Scientist: How does the starting design, an antibody Fv, sit on its target, a heavy-metal-associated domain-containing protein from Sporichthya polymorpha?

Target: MSTIVLAISGMHCASCGMLIDEAVEDLPGVRESRTDMKAARTTVDLDGTGAGPAEVVAAIEAEGYKVQLL

Starting design: VH: QVQLVQSGGEVKKPGASVKVSCKASGYTFTDDIISWVRQAPGQGLEWMGWIFLDDGDTNYEQKFQGRVTMTTDTSTGTAYMELRSLTSDDTAVYYCARVVLGDDDGNERIGMDVWGQGTTVTVSS VL: DIQLTQSPDSLAVSLGERATINCKSSQSLYISGLGINYLAWYQQKPGQPPKLLIYWGSKRESGVPDRFSGSGSGTDFTLTISSLQAEDVAVYYCQQNLLLPLTFGGGTKVDIK

Predicted starting complex, target first:
Amino acid sequence: MSTIVLAISGMHCASCGMLIDEAVEDLPGVRESRTDMKAARTTVDLDGTGAGPAEVVAAIEAEGYKVQLL
Amino acid sequence: QVQLVQSGGEVKKPGASVKVSCKASGYTFTDDIISWVRQAPGQGLEWMGWIFLDDGDTNYEQKFQGRVTMTTDTSTGTAYMELRSLTSDDTAVYYCARVVLGDDDGNERIGMDVWGQGTTVTVSS
Amino acid sequence: DIQLTQSPDSLAVSLGERATINCKSSQSLYISGLGINYLAWYQQKPGQPPKLLIYWGSKRESGVPDRFSGSGSGTDFTLTISSLQAEDVAVYYCQQNLLLPLTFGGGTKVDIK
């Protein structure tokens, strides 16, 4: 069980966090994605059976956001 | 000059708790992250967890979940790590370290660039 | 969890000669979309905290002598000291920043032969 913590740029709408969490949680092996809009931070828990950090980053970038791993 | 200054060494008995402080100086309390890393005598480095200074959010290494609590005091710029239910296996030097998210030129840089001097905790019966 | 395996555990090198330390990761530390290897190297002298030398696999921290260089990508990384000096006697650790929990290699002790 591993965790990715990401800084997110470009979240300018009330629903941005939900869109990120839905896109990431659709990936195989993601247990949970939690976006804190105020902190501009997304925490992703992975169970190790599917998506890794590269796939998570790609999913968030596909929604139009810039990502930095913390 | 950025510094992290830790509280002094402690001797504890099994079953006790220890709380180590880590005071930042030379910079304003910011978005920084403070990691806690320990090193048993003659052994390597072990990450225990970290805390975000802006909101107090934490992530702990699983082996310490339930025994460790990391906190901050924003008014003094101080981070704390409390480890409960100590055993002799917890004898170690405990370090706090700042995690840097990018360099001054806007390049992404990730590493523990500033370390406290270490706090020796000895657990003996 | 990502395991980091360093080799050798220790080495002795003559002053002025090259020291080479390897770090192997149980999984790739490279994110192609971001172009970063999430691997750092630290130096720890006796009685001192670790000191950051290299980040992102190959970038030298400010103030670190240029005889220290990092190379490699993905799962295989190398720290090289091109001309060992007396003050370089230390234990060296690699560390990954890709996934929590953050993990360190077991360390490599460098001594003068």

Colleague: All structures and binding effects here are computed predictions, with no laboratory measurement behind them. Numbering runs sequentially along each chain.

Light CDR-L3 pairs backbones with the target's Thr3 and covers nearby Val5 and Pro53, while CDR-L1 lies against a target helix and Leu69. Heavy CDR-H2 surrounds target Arg41 with aspartates and an aromatic ring, and CDR-H3 reaches Gln68 and Leu70 at the target's C-terminus.

Scientist: The first trial is light p.Leu98Ile/p.Leu99Met. Leu98 touches target Pro53 and Leu69, and Leu99 touches Ser2, Ile4 and Pro53. What happens?

Colleague: The pair is predicted to be beneficial and becomes the baseline, the best design so far. Both residues keep the same partners, so contacts don't explain the gain. Branched isoleucine or flexible methionine may fit this largely nonpolar patch more closely.

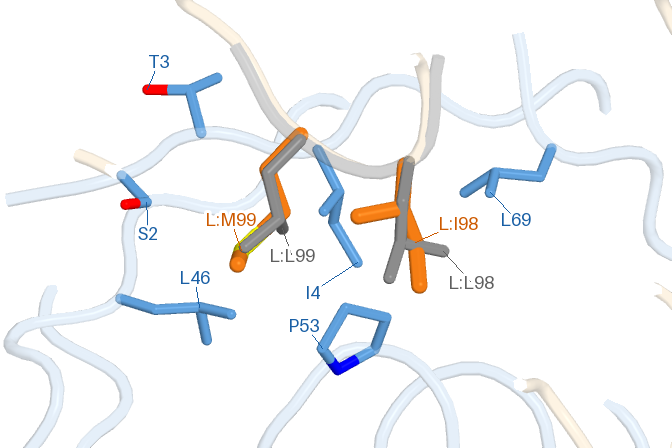
Light p.Leu98Ile/p.Leu99Met near target Ser2, Ile4, Pro53 and Leu69, with old side chains gray, new ones orange and target residues blue. Only one of the repeated predictions is pictured each time, with dashes for its possible hydrogen bonds; only those that persist from model to model count as bonds in the text.

Scientist: What about heavy p.Asp57His/p.Glu108Met? Asp57 forms a salt bridge with target Arg41, while Glu108 lies against Gln68 and hydrogen-bonds to Leu69's backbone.

Colleague: That variant is far less likely to bind, by the model, and cannot be placed reliably. Histidine lacks the negative charge that suits arginine, and methionine is a poor hydrogen bonder, so either loss could matter.

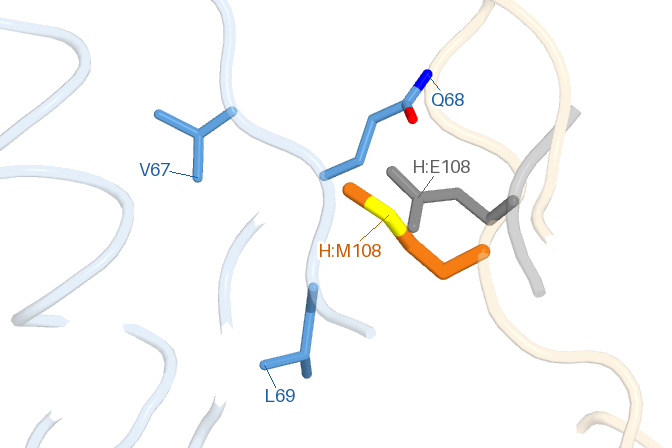
Heavy p.Glu108Met beside target Val67, Gln68 and Leu69.

Scientist: Next is heavy p.Asp54Glu/light p.Ile31Thr. Asp54 grazes target Arg41, and Ile31 rests on Pro53, Ala54 and Val57.

Colleague: These are predicted to destabilize the complex greatly, leaving its arrangement uncertain. Smaller, polar threonine probably covers that nonpolar helix face poorly, though the longer acid may contribute.

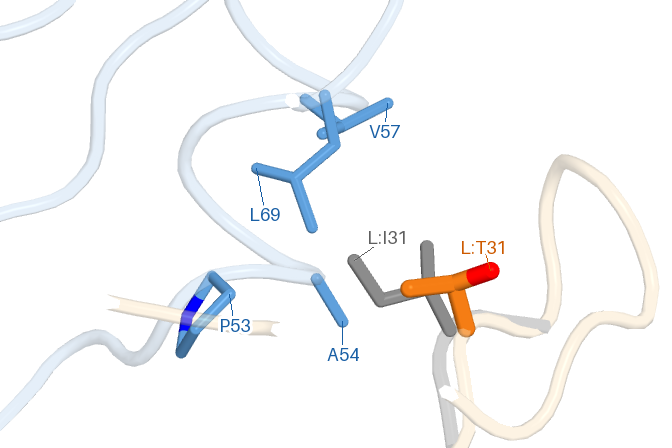
Light p.Ile31Thr, overlaid on the earlier pose, near target Pro53, Ala54 and Val57.

Scientist: And heavy p.Asn59Val/light p.Tyr38Phe? Asn59 just brushes target Val5, and Tyr38 leans on Leu69.

Colleague: It is expected to be a weaker binder. Phe38 still meets Leu69, but light Ile98 loses it, and Val59 finds no lasting partner. Removing the hydroxyl or the amide may subtly reposition the loops.

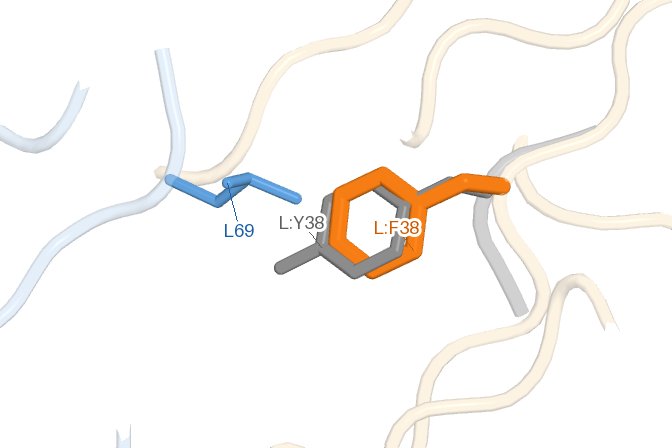
Light p.Tyr38Phe beside target Leu69.

Scientist: Take heavy p.Asp55Gly/p.Gly102Ile/light p.Tyr38Asp. Asp55 bridges to target Arg41 but sits near like-charged Asp36, Gly102 skims Gln68, and Tyr38 contacts Leu69.

Colleague: The combination is predicted to be strongly deleterious, and no dependable pose emerges. Any relief from repulsion is probably outweighed by losing the salt bridge, crowding the loop or putting charge beside leucine.

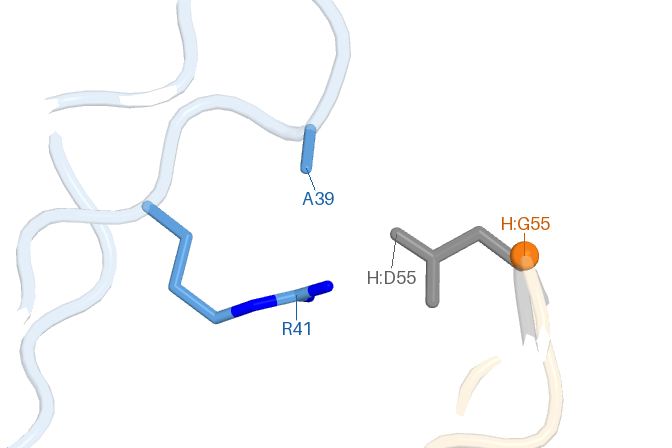
Heavy p.Asp55Gly, overlaid on the earlier pose, near target Ala39 and Arg41.

Scientist: How does heavy p.Asn59Arg/light p.Tyr38Ile fare, replacing the slight touch on target Val5 and the ring against Leu69?

Colleague: The model makes binding much less likely and settles on no clear arrangement. Arginine brings bulk and charge toward a nonpolar spot, and isoleucine lacks tyrosine's broad face. Either could be responsible.

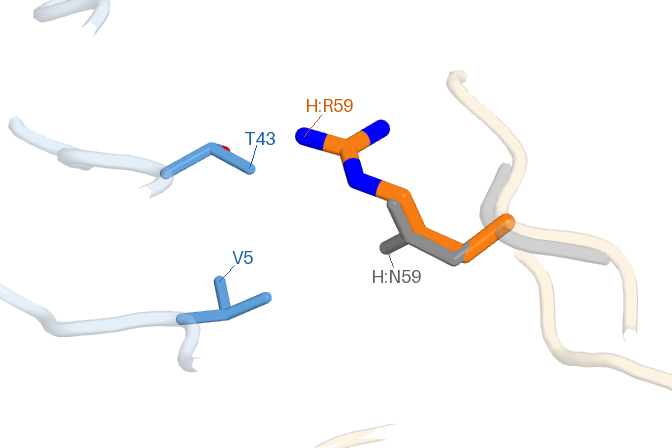
Heavy p.Asn59Arg, overlaid on the earlier pose, near target Val5 and Thr43.

Scientist: Consider heavy p.Leu101Ala/p.Gly102Lys/light p.Ile31Asn. Leu101 meets target Leu70, Gly102 skims Gln68, and Ile31 covers Pro53, Ala54 and Val57.

Colleague: A far weaker binder is expected, with no trustworthy placement. Again position 31 turns polar and Gly102 gains a side chain, so both are suspects, but neither is tested alone.

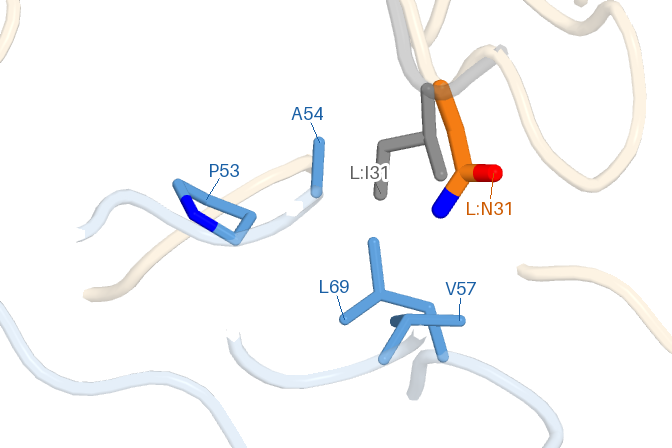
Light p.Ile31Asn, overlaid on the earlier pose, near target Pro53, Ala54 and Val57.

Scientist: What of heavy p.Asp54Gly/light p.Leu100Asp? Asp54 grazes target Arg41. Leu100 shares a backbone hydrogen bond with Thr3 and lies against Thr3 and Val5.

Colleague: Together they are predicted to be highly deleterious. Asp100 keeps Thr3 but loses Val5, and Gly54 has no partner. Heavy Arg109 gains a backbone bond to Leu69, yet heavy Phe52 leaves Leu70 and light Ile98 leaves Leu69. The backbone bonds apparently cannot make up for the lost nonpolar packing.

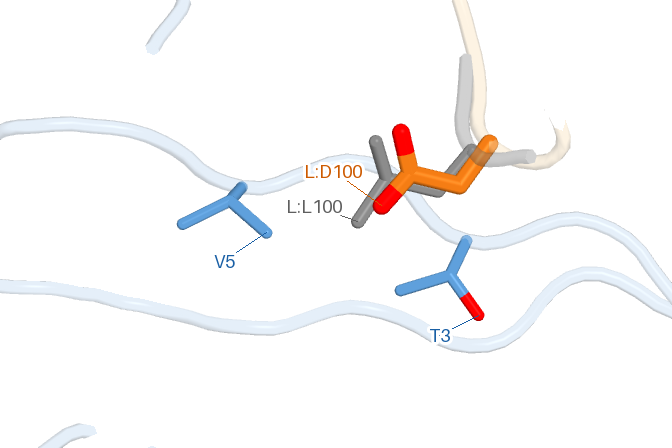
Light p.Leu100Asp beside target Thr3 and Val5.

Scientist: Then comes heavy p.Glu108Lys/light p.Gly33Ser/p.Asn97Thr. Glu108 touches target Gln68 and bonds to Leu69's backbone, Gly33 has no regular partner, and Asn97 brushes Leu69 and Leu70.

Colleague: This set is predicted to stabilize the complex and becomes the baseline. Ser33 hydrogen-bonds to target Glu61, and light Ile31 now reaches Leu69. Lys108 keeps Gln68 but drops the backbone bond, while Thr97 only brushes Leu70. The serine hydroxyl plausibly helps, and lysine may suit this acidic target, but their shares cannot be separated.

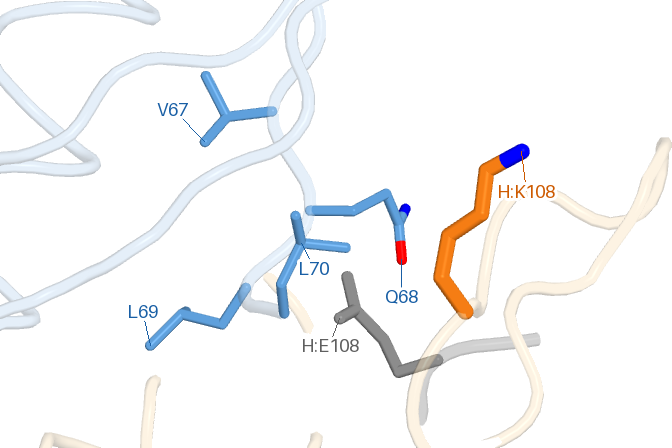
Heavy p.Glu108Lys beside target Gln68, Leu69 and Leu70.

Scientist: And heavy p.Phe52Met/light p.Leu100Ile/p.Pro101Gly? Phe52 contacts target Arg41 and Leu70, Leu100 holds Thr3 and Val5, and Pro101 has no steady partner.

Colleague: The complex is predicted to be destabilized. Ile100 retains its contacts, but Met52 keeps only Arg41. A ring may span Arg41 and Leu70 better, and exchanging proline for glycine may loosen CDR-L3.

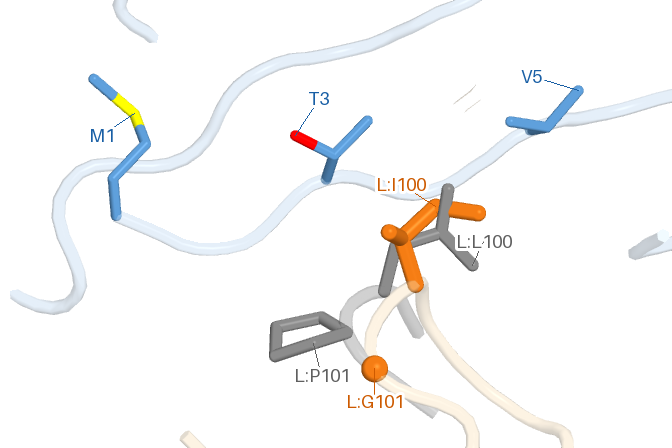
Light p.Leu100Ile/p.Pro101Gly near target Met1, Thr3 and Val5.

Scientist: What follows from heavy p.Arg109Ile/light p.Leu34Phe? Arg109 makes no lasting contact, and Leu34 rests on target Val57.

Colleague: It is much less likely to bind, by the model. Ile109 reaches Leu70, Phe34 adds Gln68 and Leu69, and heavy Asp105 engages Lys66 and Gln68. However, heavy Trp50 loses Val5, light Ile31 loses Val57, and heavy Asp54 loses the salt bridge to Arg41 that it has in this baseline. The larger ring may shift the antibody, trading established contacts for less useful ones.

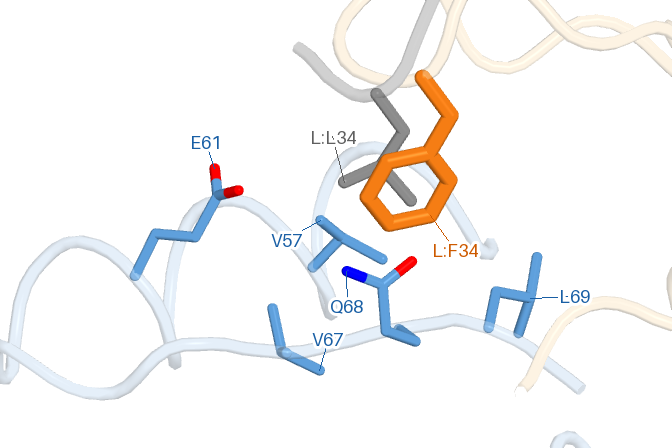
Light p.Leu34Phe near target Val57, Gln68 and Leu69.

Scientist: How about heavy p.Lys108Gln/p.Arg109Ile, where Lys108 lies against target Gln68 and Arg109 has no partner?

Colleague: This pair is predicted to be neutral, so the baseline stays. Both new residues hydrogen-bond to Leu69's backbone, and Ile109 meets Leu69 and Leu70. Losing heavy Asp54's salt bridge and light Ile31's contact with Leu69 may offset that. Since Ile109 is tolerated here, Phe34 looks the likelier cause of the previous result.

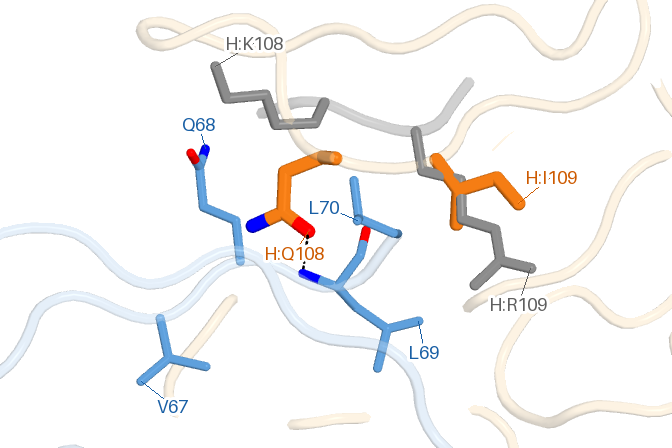
Heavy p.Lys108Gln/p.Arg109Ile near target Gln68, Leu69 and Leu70.

Scientist: Now take light p.Leu34Ala/p.Ile98Leu/p.Leu100Ile. Leu34 touches target Val57, Ile98 touches Pro53 and Leu69, and Leu100 holds Thr3 and Val5.

Colleague: The result is expected to be a much weaker binder. Ala34 loses Val57, Leu98 loses Leu69, and Ile100 loses Val5. Heavy Trp50 also leaves Val5, light Ile31 leaves Val57, and light Ser33's bond to Glu61 breaks. Alanine may be too short to support CDR-L1 against the helix, though the other swaps could contribute.

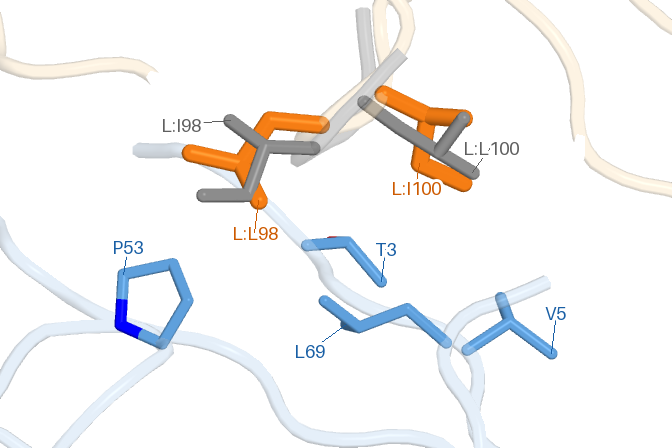
Light p.Ile98Leu/p.Leu100Ile near target Thr3, Val5, Pro53 and Leu69.

Scientist: What about heavy p.Asp55Glu/p.Leu101Lys/light p.Leu100Trp? Asp55 pairs with target Arg41 near Asp36, Leu101 meets Leu70, and Leu100 holds Thr3 and Val5.

Colleague: A large destabilization is predicted, and the pose is unresolved. Tryptophan may be too bulky beside the paired backbones, lysine puts charge near leucine, and glutamate may misplace the salt bridge.

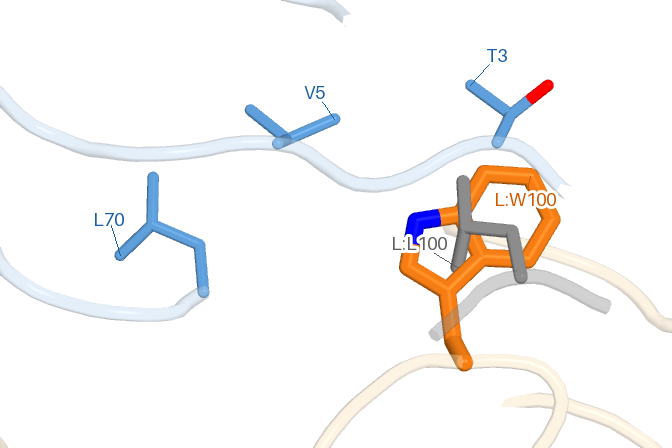
Light p.Leu100Trp near target Thr3, Val5 and Leu70.

Scientist: And heavy p.Leu101Gly/p.Asn107Gln/light p.Ser33Tyr? Leu101 meets target Leu70, Asn107 grazes Gln68, and Ser33 bonds to Glu61.

Colleague: The predicted effect is neutral, and the baseline stands. Gly101 loses Leu70, Gln107 skims Val67 and Gln68, and Tyr33 both bonds to Glu61 and lies against it. Light Asp1 also gains a hydrogen bond to Ser2. Either Leu101 is dispensable or these gains compensate, so its loss alone needn't explain the earlier alanine and lysine results.

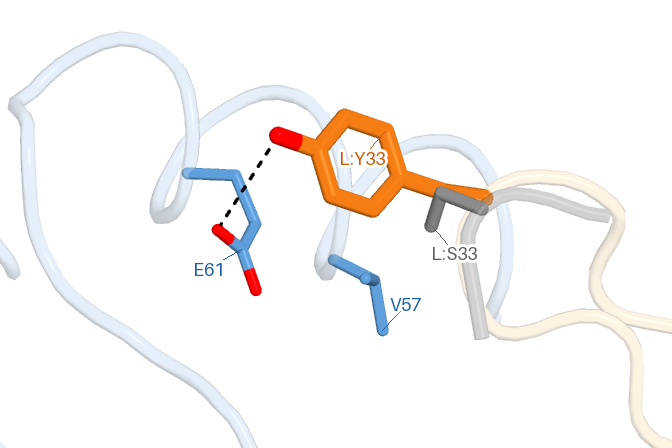
Light p.Ser33Tyr near target Val57 and Glu61.

Scientist: Consider heavy p.Phe52Tyr/p.Arg109Glu/light p.Pro101Phe. Phe52 spans target Arg41 and Leu70, while the other two lack regular partners.

Colleague: These mutations are predicted to be severely deleterious, with no reliable structure to interpret. The added hydroxyl might not fit, glutamate might be repelled by the acidic target, or CDR-L3 might need its proline.

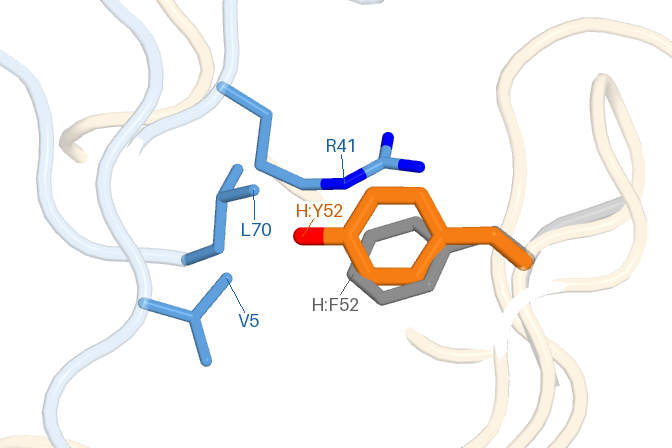
Heavy p.Phe52Tyr, overlaid on the earlier pose, near target Val5, Arg41 and Leu70.

Scientist: What does heavy p.Asp54Gly/light p.Met99Arg do? Asp54 bridges to target Arg41, and Met99 rests on Ser2 and Pro53.

Colleague: Binding becomes far less likely, by the model, and the placement is uncertain. The pair removes an acid from beside Arg41 and brings charge to a largely nonpolar patch, both plausible costs.

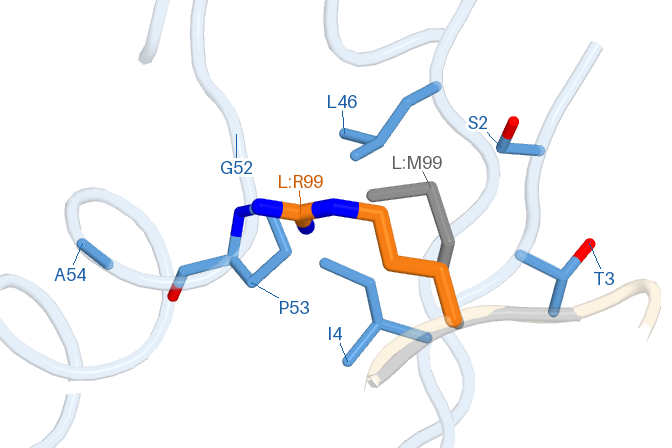
Light p.Met99Arg, overlaid on the earlier pose, near target Ser2, Ile4 and Pro53.

Scientist: And heavy p.Trp50Val/light p.Leu100Gln? Both original residues touch target Val5, and Leu100 also holds Thr3.

Colleague: That design is expected to be a weaker binder. Both positions lose Val5, although Gln100 keeps Thr3. Heavy Phe52 trades Leu70 for Val5, and heavy Lys108 gains contacts with Ala7 and Gln68. These probably compensate only partly for the lost nonpolar cover.

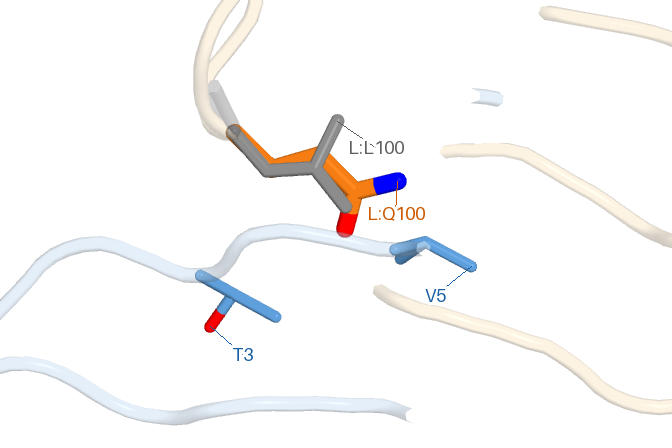
Light p.Leu100Gln beside target Thr3 and Val5.

Scientist: Which design comes out best overall?

Colleague: The one carrying heavy p.Glu108Lys/light p.Gly33Ser/p.Asn97Thr/p.Leu98Ile/p.Leu99Met. It is expected to be a much stronger binder than the start, and its interface is confidently predicted.

Final design: VH: QVQLVQSGGEVKKPGASVKVSCKASGYTFTDDIISWVRQAPGQGLEWMGWIFLDDGDTNYEQKFQGRVTMTTDTSTGTAYMELRSLTSDDTAVYYCARVVLGDDDGNKRIGMDVWGQGTTVTVSS VL: DIQLTQSPDSLAVSLGERATINCKSSQSLYISSLGINYLAWYQQKPGQPPKLLIYWGSKRESGVPDRFSGSGSGTDFTLTISSLQAEDVAVYYCQQTIMLPLTFGGGTKVDIK

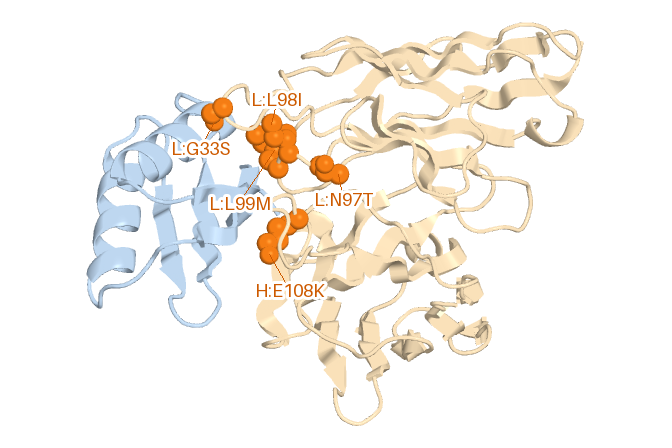
The whole final complex, with the target pale blue, the binder pale orange and side chains that differ from the start as orange spheres.

Scientist: So what does this target want from a binder?

Colleague: Every trial combines mutations, so individual preferences are inferences. The predictions favor well-fitted nonpolar side chains: light Ile31, Leu34, Ile98 and Met99 across target Pro53, Val57 and Leu69, with light Tyr38 beside Leu69. They favor heavy Trp50 and light Leu100 over Val5, with Leu100's backbone paired to Thr3.

Around target Arg41, they favor heavy Asp54, Asp55 and Asp57, plus Phe52 reaching across to Leu70. A hydroxyl at light 33 suits target Glu61, and lysine or glutamine at heavy 108 suits Gln68.

The predictions argue against polar or charged residues on the nonpolar patches, resizing light Leu34, altering the CDR-H2 aspartates, and replacing heavy Gly102 or light Pro101, which may shape their loops. They also discourage adding contacts at the rim at the expense of those with target Val5, Val57 and Arg41.